# Fitting a minibinder to a RelE/ParE family toxin

The target is a type II toxin-antitoxin system RelE/ParE family toxin from Paraglaciecola, or possibly one domain of it: MVQYFTVNISEGAKQDLENIFDYIFNNSKNFSIASNFVLKLNKALVKSLSFSPTKHPIYKNKIRKFIYPQNTNYVAYFEIFDETKEVIIHIITDTKQYTRYMNLS

The starting design is a 90-residue minibinder: MSEEEKSEKEKKLEKLKKSIYFLVVLAVPATNDLEVWEKLLERMDEYREISGSEDIYEEIMKEIKKYSGDPRTVENFKKKLEEVKKRRKQ

A model of the two together, with the target as the first chain:
């Protein structure tokens, strides 16, 4: 029997996806290119994290890290709530841009 | 309509189109997120009202068809939009 989790994207992570969308749109000038890119990322997140989300390594404390296999510059940080069978995605980022958060004083 | 009103109308429509394209990104993988689907419908309805045409619905259906090699994705999207419309009462 396959057990799945409901994947919920936080408001902050929804904003993260929109920022990625805007970045791709600004470079391509094409809504379709931006939407297709971010849709593939979002579909991969939902599919991968709804099934056996524990296979993704712990990053820090209860936060786990998903690396997008089709473009490893993109990562997501999420938390599993096993009692409710829920995954909450907290952060979705481009690692090249995320470096500024790692360097904040 | 003045040129200032046309420019402001076009800016509004462009912002709505961006929002619609992005909300499709959230909605298609997450069929259970009613808030996203309700917002998507709201934005599409607003676009139609301002533009005076159904072009946005047809444009989005074409995009979803391009994203998927599975025609069931387009049918599922249509079914979900109708479901959300019924829930909006009045």
């Amino acid at each position: 029997m396959v057990q799945y989790f409901t994947v919920n994207i936080s408001e902050g992570a929804k904003q993260d996806l929109e920022n990625i969308f805007d970045y791709i749109f600004n470079n391509s000038k094409n809504f379709s290119i931006a939407s297709n890119f971010v849709l593939k990322l979002n579909k991969a997140l939902v599919k991968s994290l709804s099934f056996s989300p524990t296979k993704h390594p712990i990053y820090k404390n209860k936060i786990r890290k998903f690396i997008y296999p089709q473009n490893t510059n993109y990562v997501a940080y999420f938390e599993i709530f096993d009692e409710t069978k829920e995954v909450i995605i907290h952060i979705i980022t481009d690692t090249k841009q995320y470096t500024r958060y790692m360097n904040l004083s | 309509m003045s040129e200032e009103e046309k420019s402001e109308k076009e800016k509004k429509l462009e912002k709505l189109k961006k929002s619609i394209y992005f909300l499709v990104v959230l909605a298609v993988p997450a069929t259970n997120d009613l808030e996203v689907w309700e917002k998507l419908l709201e934005r599409m309805d607003e676009y139609r009202e301002i533009s005076g045409s159904e072009d946005i619905y047809e444009e989005i259906m074409k995009e979803i068809k391009k994203y998927s090699g599975d025609p069931r994705t387009v049918e599922n999207f249509k079914k979900k939009l109708e479901e959300v419309k019924k829930r909006r009462k009045q």

The binder's first helix lies across a helical face of the target, against the aromatic F21 and F31 and the aliphatic L17, V38 and L39. Polar target residues border this patch: K14, E18 and D22 form salt bridges with the binder, and S32 and S35 form hydrogen bonds with its third helix. All structures and outcomes here are estimates from structure prediction, and none has been measured. Each design is built on the running best, initially the starting design, and compared with it.

## Design 1: V24→L

With V24→L, the design ranks about the same, and the running best stands. Binder V24, in the first helix, has no stable contact with the target, and the longer leucine only grazes target L39. Binder Y21 picks up a contact with target S32, to no evident benefit.

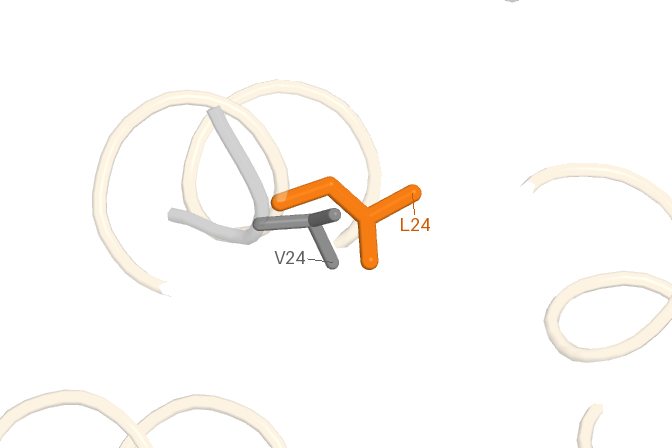
The V24→L swap, with no target residue near enough to draw; close-ups show old side chains in gray, new ones in orange and target residues in blue. These views use one predicted model apiece and draw its polar contacts as dashes; the text follows the consensus of the predictions, so the two can differ.

## Design 2: K18→I, F22→Y and Y67→N

Together, K18→I, F22→Y and Y67→N bring a large predicted loss. In the running best, binder K18 pairs with target E18 and D22, F22 rests against target L17, E18 and F21, and Y67 hydrogen-bonds to target S35. Isoleucine cannot form salt bridges, tyrosine adds a hydroxyl at a largely nonpolar contact, and asparagine has less reach. The variant has no reliable pose, and the swaps' effects cannot be separated.

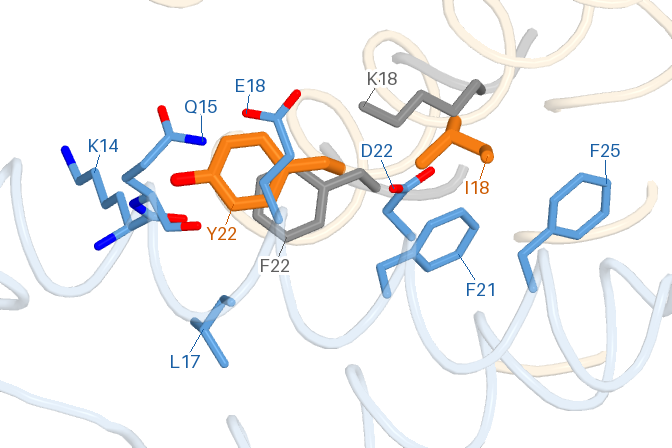
F22→Y and K18→I, with target residues including L17, E18, F21 and D22.

## Design 3: L26→K, D33→F and Y67→D

The combination of L26→K, D33→F and Y67→D ranks far worse, and its placement on the target is uncertain. Binder L26 and the loop residue D33 normally share target K14, one by packing and the other through a salt bridge. The swaps put a positive charge beside that lysine, remove its acidic partner and introduce a carboxylate near target L39. Any of these could be costly.

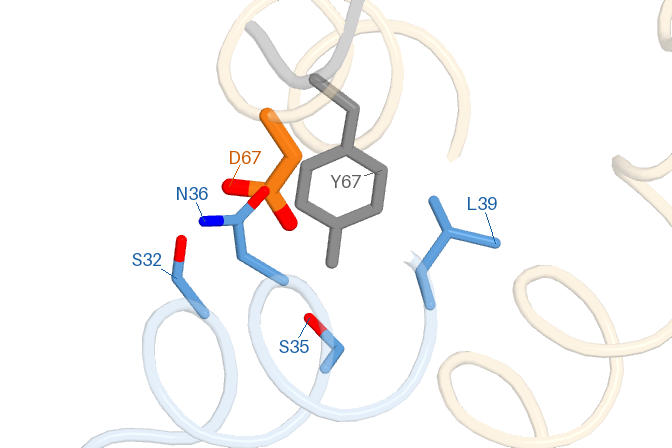
Y67→D, laid onto the earlier design's pose, with target S32, S35, N36 and L39.

## Design 4: L26→Y

On its own, L26→Y gives a large predicted loss. The tyrosine still lies against target K14 and even adds a hydrogen bond to its backbone. Meanwhile, the salt bridges from binder D33 to target K14 and from binder K18 to target E18 disappear. The ring may be a poor fit for the space that leucine fills.

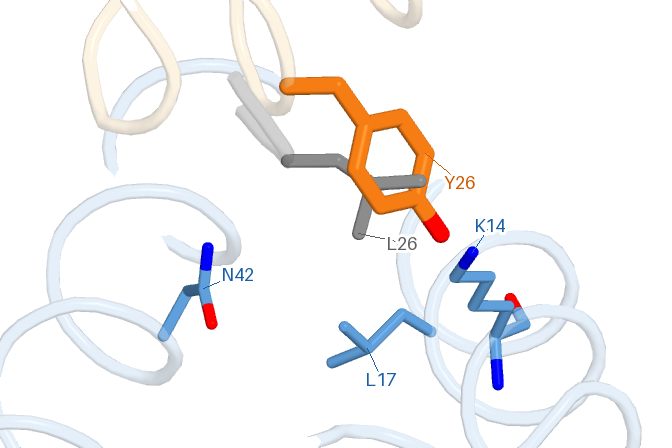
L26→Y, with target K14, L17 and N42.

## Design 5: K17→E and V25→G

Making K17→E and V25→G leaves the ranking essentially unchanged. Binder residue 17 touches target F31 with either charge. Glycine gives up valine's packing on target S35, V38 and L39 but retains the backbone hydrogen bond to N42. Binder Y21 now reaches target S32 and S35, and F22 reaches V38, which may offset this and other lost contacts. Neither swap is kept.

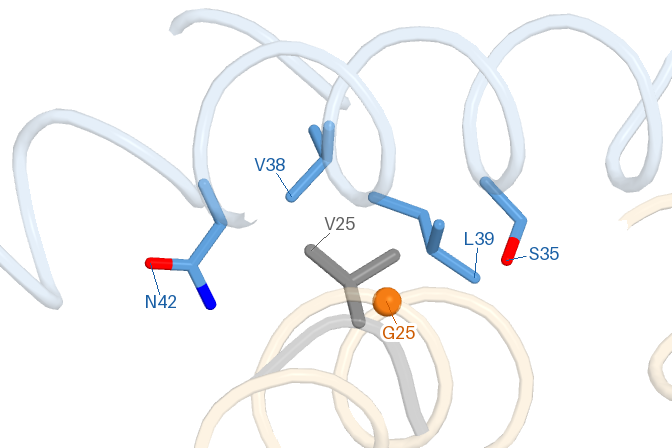
V25→G, with target S35, V38, L39 and N42.

## Design 6: V24→A

The V24→A design ranks worse. Neither side chain makes a lasting contact with the target. Binder K18 loses its salt bridge to target E18, but that also happens in design 5 without a penalty, so the contacts leave this result unexplained.

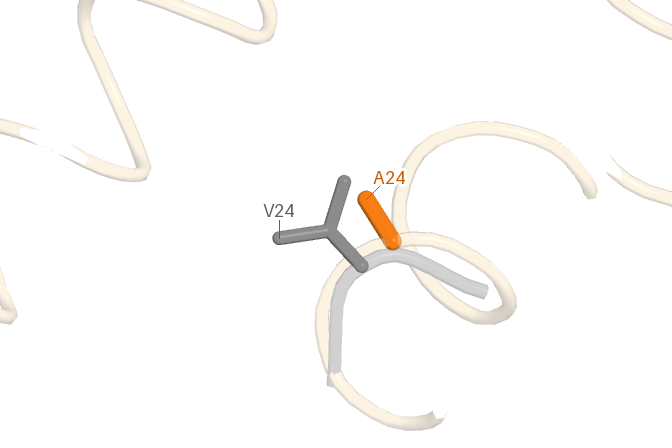
V24→A, with no target residue near enough to draw.

## Design 7: Y21→N

Y21→N produces no clear predicted change and is not retained. Binder Y21 lies against target F21 and F31, whereas the smaller asparagine reaches only F31. Nearby, binder K18 gains target F25 and lets go of E18, while binder E14 and E63 lose packing contacts. An aromatic ring at position 21 appears dispensable in this setting.

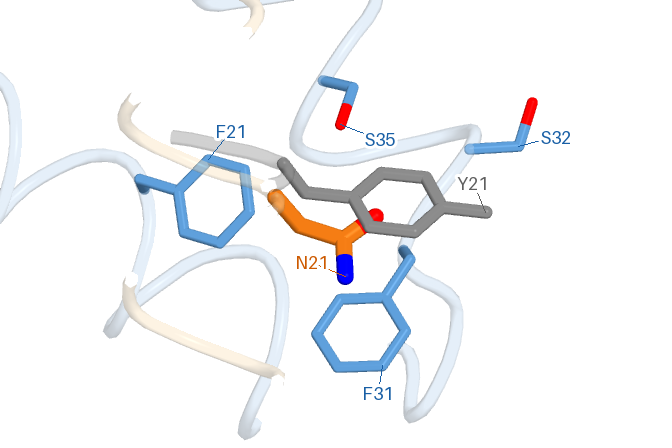
Y21→N, with target F21, F31, S32 and S35.

## Design 8: L26→V and V36→A

A large predicted loss follows L26→V and V36→A. Valine at binder position 26 contacts target V38 instead of K14, and alanine at 36, in the second helix, loses a faint contact with the same lysine. The backbone hydrogen bond from binder V25 to target N42 also goes. Shortening both side chains may leave the area around K14 underpacked, though neither swap is isolated.

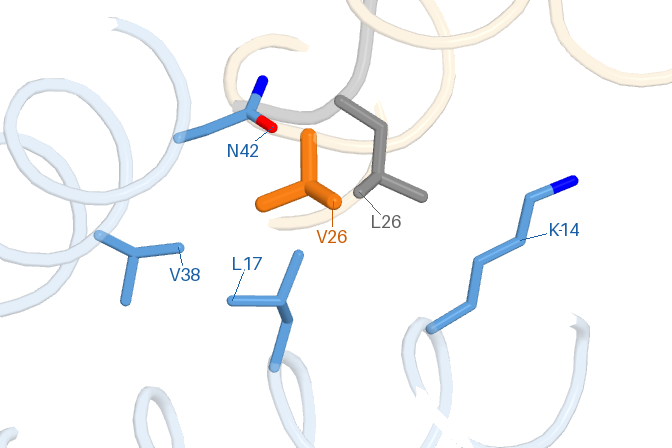
L26→V, with target K14, L17, V38 and N42.

## Design 9: K18→R, E63→F and Y67→N

With K18→R, E63→F and Y67→N, the design ranks better and becomes the running best. Arginine preserves the salt bridges to target E18 and D22 and the contact with F31, though not with F21. In the third helix, E63 reached only target S32, while F63 spreads over S32, S35, N36 and L39. It thus covers much of the surface vacated by Y67, whose replacement touches only N36.

This transfer of aromatic packing may explain the gain, but the credit belongs to the three swaps jointly. Y67→N also appears in design 2, so it is evidently tolerable with suitable companions.

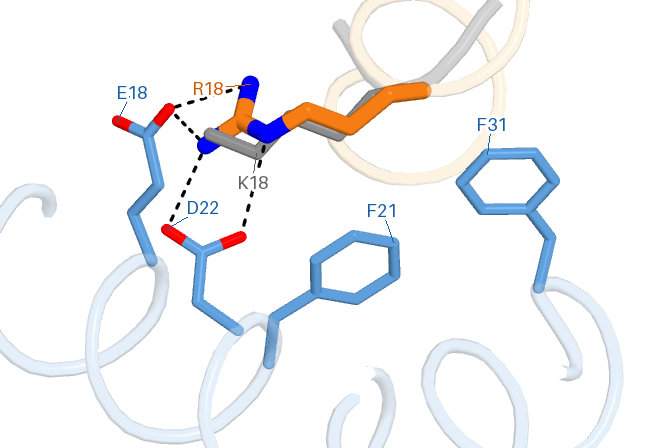
K18→R, with target E18, F21, D22 and F31.

## Design 10: L26→Q

The single swap L26→Q ranks far worse. Glutamine is close to leucine in size but is polar, and it merely brushes target K14 and N42. The like-charge approach of binder E35 to target E11 vanishes without rescuing the design. Together with design 4, this suggests that position 26 needs both a nonpolar surface and a particular shape.

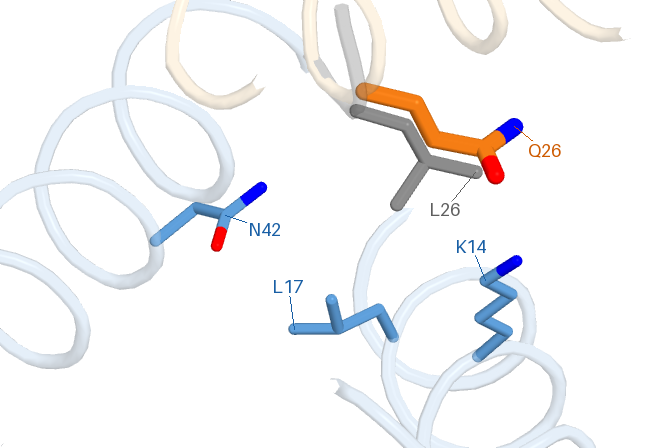
L26→Q, with target K14, L17 and N42.

## Design 11: L26→I, D33→I and N67→R

For L26→I, D33→I and N67→R, the outcome is a large predicted loss, with no dependable pose. Isoleucine at 26 branches closer to the backbone than leucine, isoleucine at 33 cannot pair with target K14, and arginine puts a long, charged side chain beside target N36. The result fits a sensitive position 26 but does not single it out.

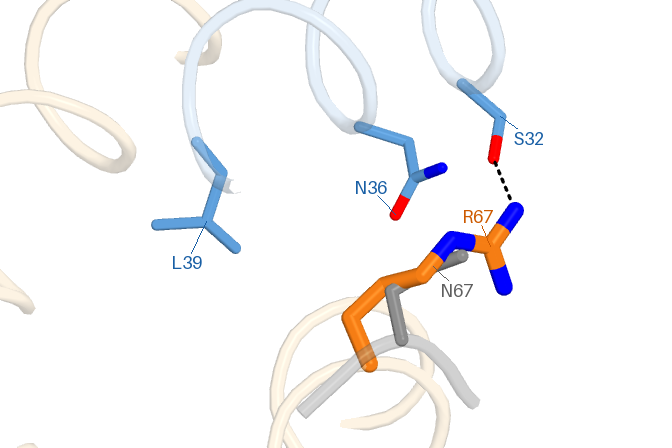
N67→R, with target S32, N36 and L39.

## Design 12: N32→H

N32→H yields a predicted gain and is carried forward. Binder N32, in the loop after the first helix, makes no persistent target contact. Histidine reaches a strand of the target, resting on T6 and hydrogen-bonding to N8 and the backbone of V7. Its ring offers a flat surface along with nitrogens that can donate or accept hydrogen bonds, which probably suits this polar stretch and extends the interface.

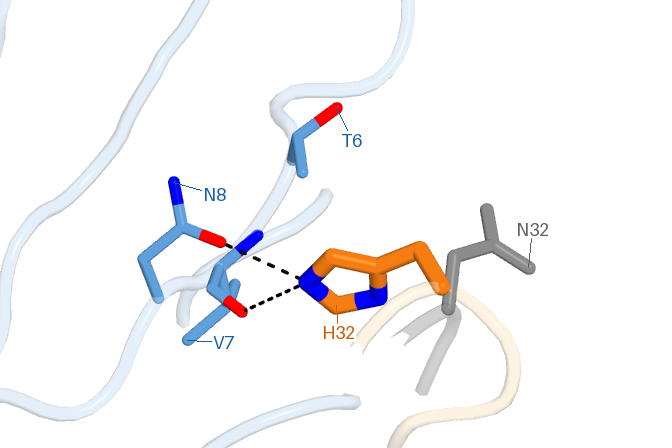
N32→H, with target T6, V7 and N8.

## Design 13: D33→N

After D33→N, the ranking is about level and the running best stays. The neutral amide loses the salt bridge to target K14 and finds no other partner. Binder Y21 gains contacts with target S35, and binder E35 no longer sits close to target E11. The bridge seems expendable, so its loss alone is unlikely to explain designs 3, 4 and 11.

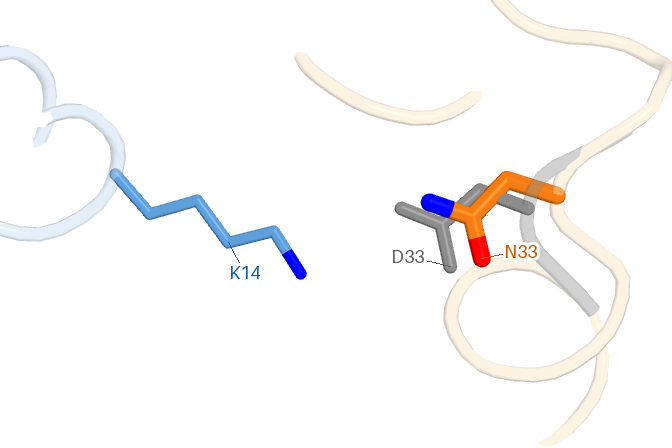
D33→N, with target K14.

## Design 14: K17→S, R18→Q and F63→I

The design carrying K17→S, R18→Q and F63→I ranks far worse and cannot be placed with confidence. Serine shortens a binder side chain that lies on target F31, and glutamine removes the charge facing target E18 and D22. Isoleucine replaces the ring spanning target S32 to L39. Thinning several contacts at once may be too much, but each swap's share is unknown.

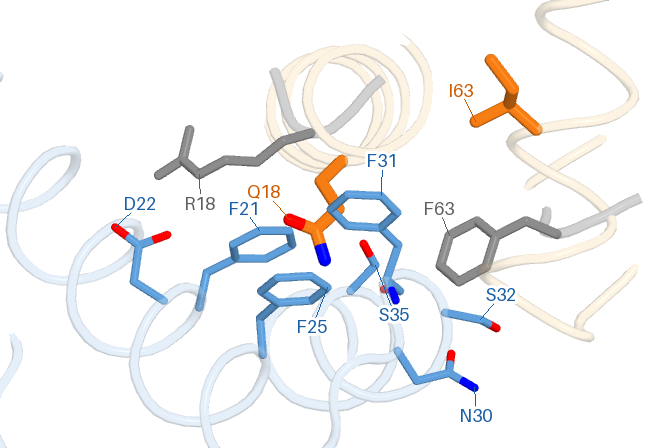
R18→Q and F63→I, laid onto the earlier design's pose, with target residues including F21, D22, F31, S32 and S35.

## Design 15: R18→H and V25→A

Pairing R18→H with V25→A gives a predicted gain and a new running best. Histidine trades arginine's salt bridges for a hydrogen bond to target D22, and lies against both F21 and F31. Alanine keeps the packing on target V38 and L39 and the backbone bond to N42, but releases S35. Binder P29 loses touch with target V46.

Binder Y21 now packs against target S32 and S35 and hydrogen-bonds to S35 through the backbone, much as it does with glycine at 25. A small residue there may let the helix settle closer, although the gain could come from either swap.

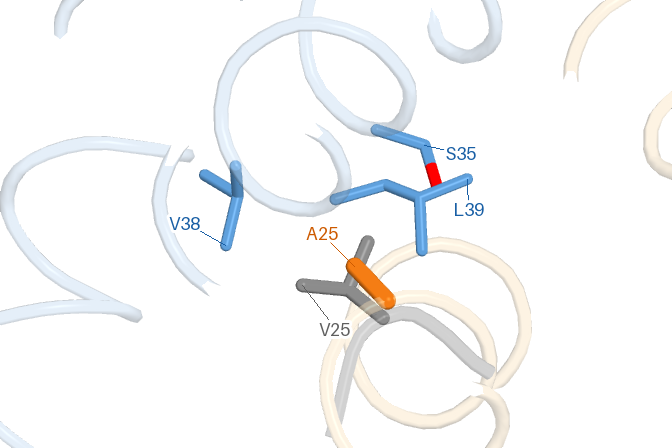
V25→A, with target S35, V38 and L39.

## Design 16: A25→N and N67→D

Combining A25→N with N67→D causes a large predicted loss and leaves the pose unresolved. Asparagine brings a larger, polar group to where binder A25 meets the nonpolar target V38 and L39. Aspartate adds a charge where binder N67 hydrogen-bonds to target N36. Either could be responsible.

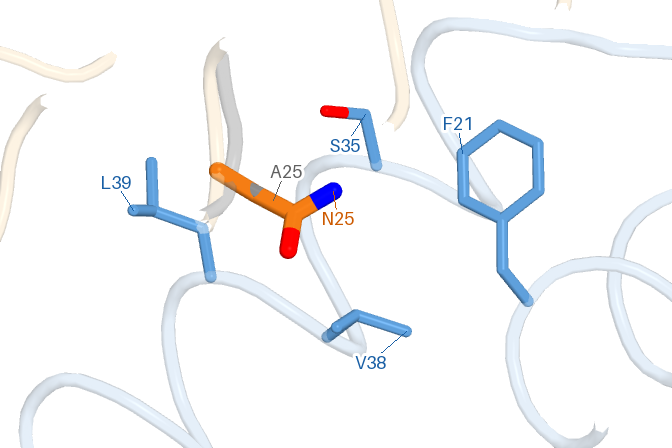
A25→N, with target F21, S35, V38 and L39.

## The final design

Design 15 is the best overall: MSEEEKSEKEKKLEKLKHSIYFLVALAVPATHDLEVWEKLLERMDEYREISGSEDIYEEIMKFIKKNSGDPRTVENFKKKLEEVKKRRKQ

It differs from the start by K18→H, V25→A, N32→H, E63→F and Y67→N. It ranks far better, and its interface is predicted with confidence.

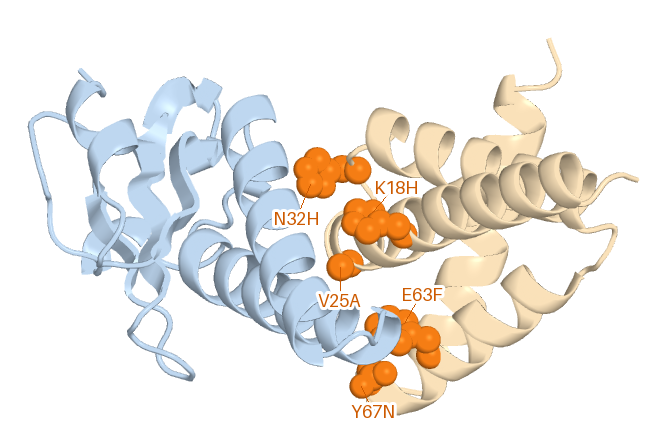
The final complex, with the target in pale blue, the binder in pale orange and side chains that differ from the start as orange spheres.

## What this target wants

The predictions favor leucine at binder position 26, against target K14 and L17. Every design that replaces it ranks far worse, including the single swaps to tyrosine and glutamine. They also favor histidine at 32, which reaches target T6, V7 and N8 and is the only gain traced to one swap.

From combined swaps, the predictions favor a small nonpolar residue at 25 against target V38 and L39, and a residue at 18 that both packs on target F31 and bonds to D22. They likewise favor phenylalanine at 63, across target S32, S35, N36 and L39, paired with asparagine at 67. Binder F22, V28 and P29 supply further nonpolar packing, though none is tested alone. The ring at 21 and the charge at 33 appear negotiable.

Besides replacing L26, the clearest swap to avoid is alanine at 24. A charge at 67 and asparagine at 25 also warrant caution, although they appear only alongside other swaps.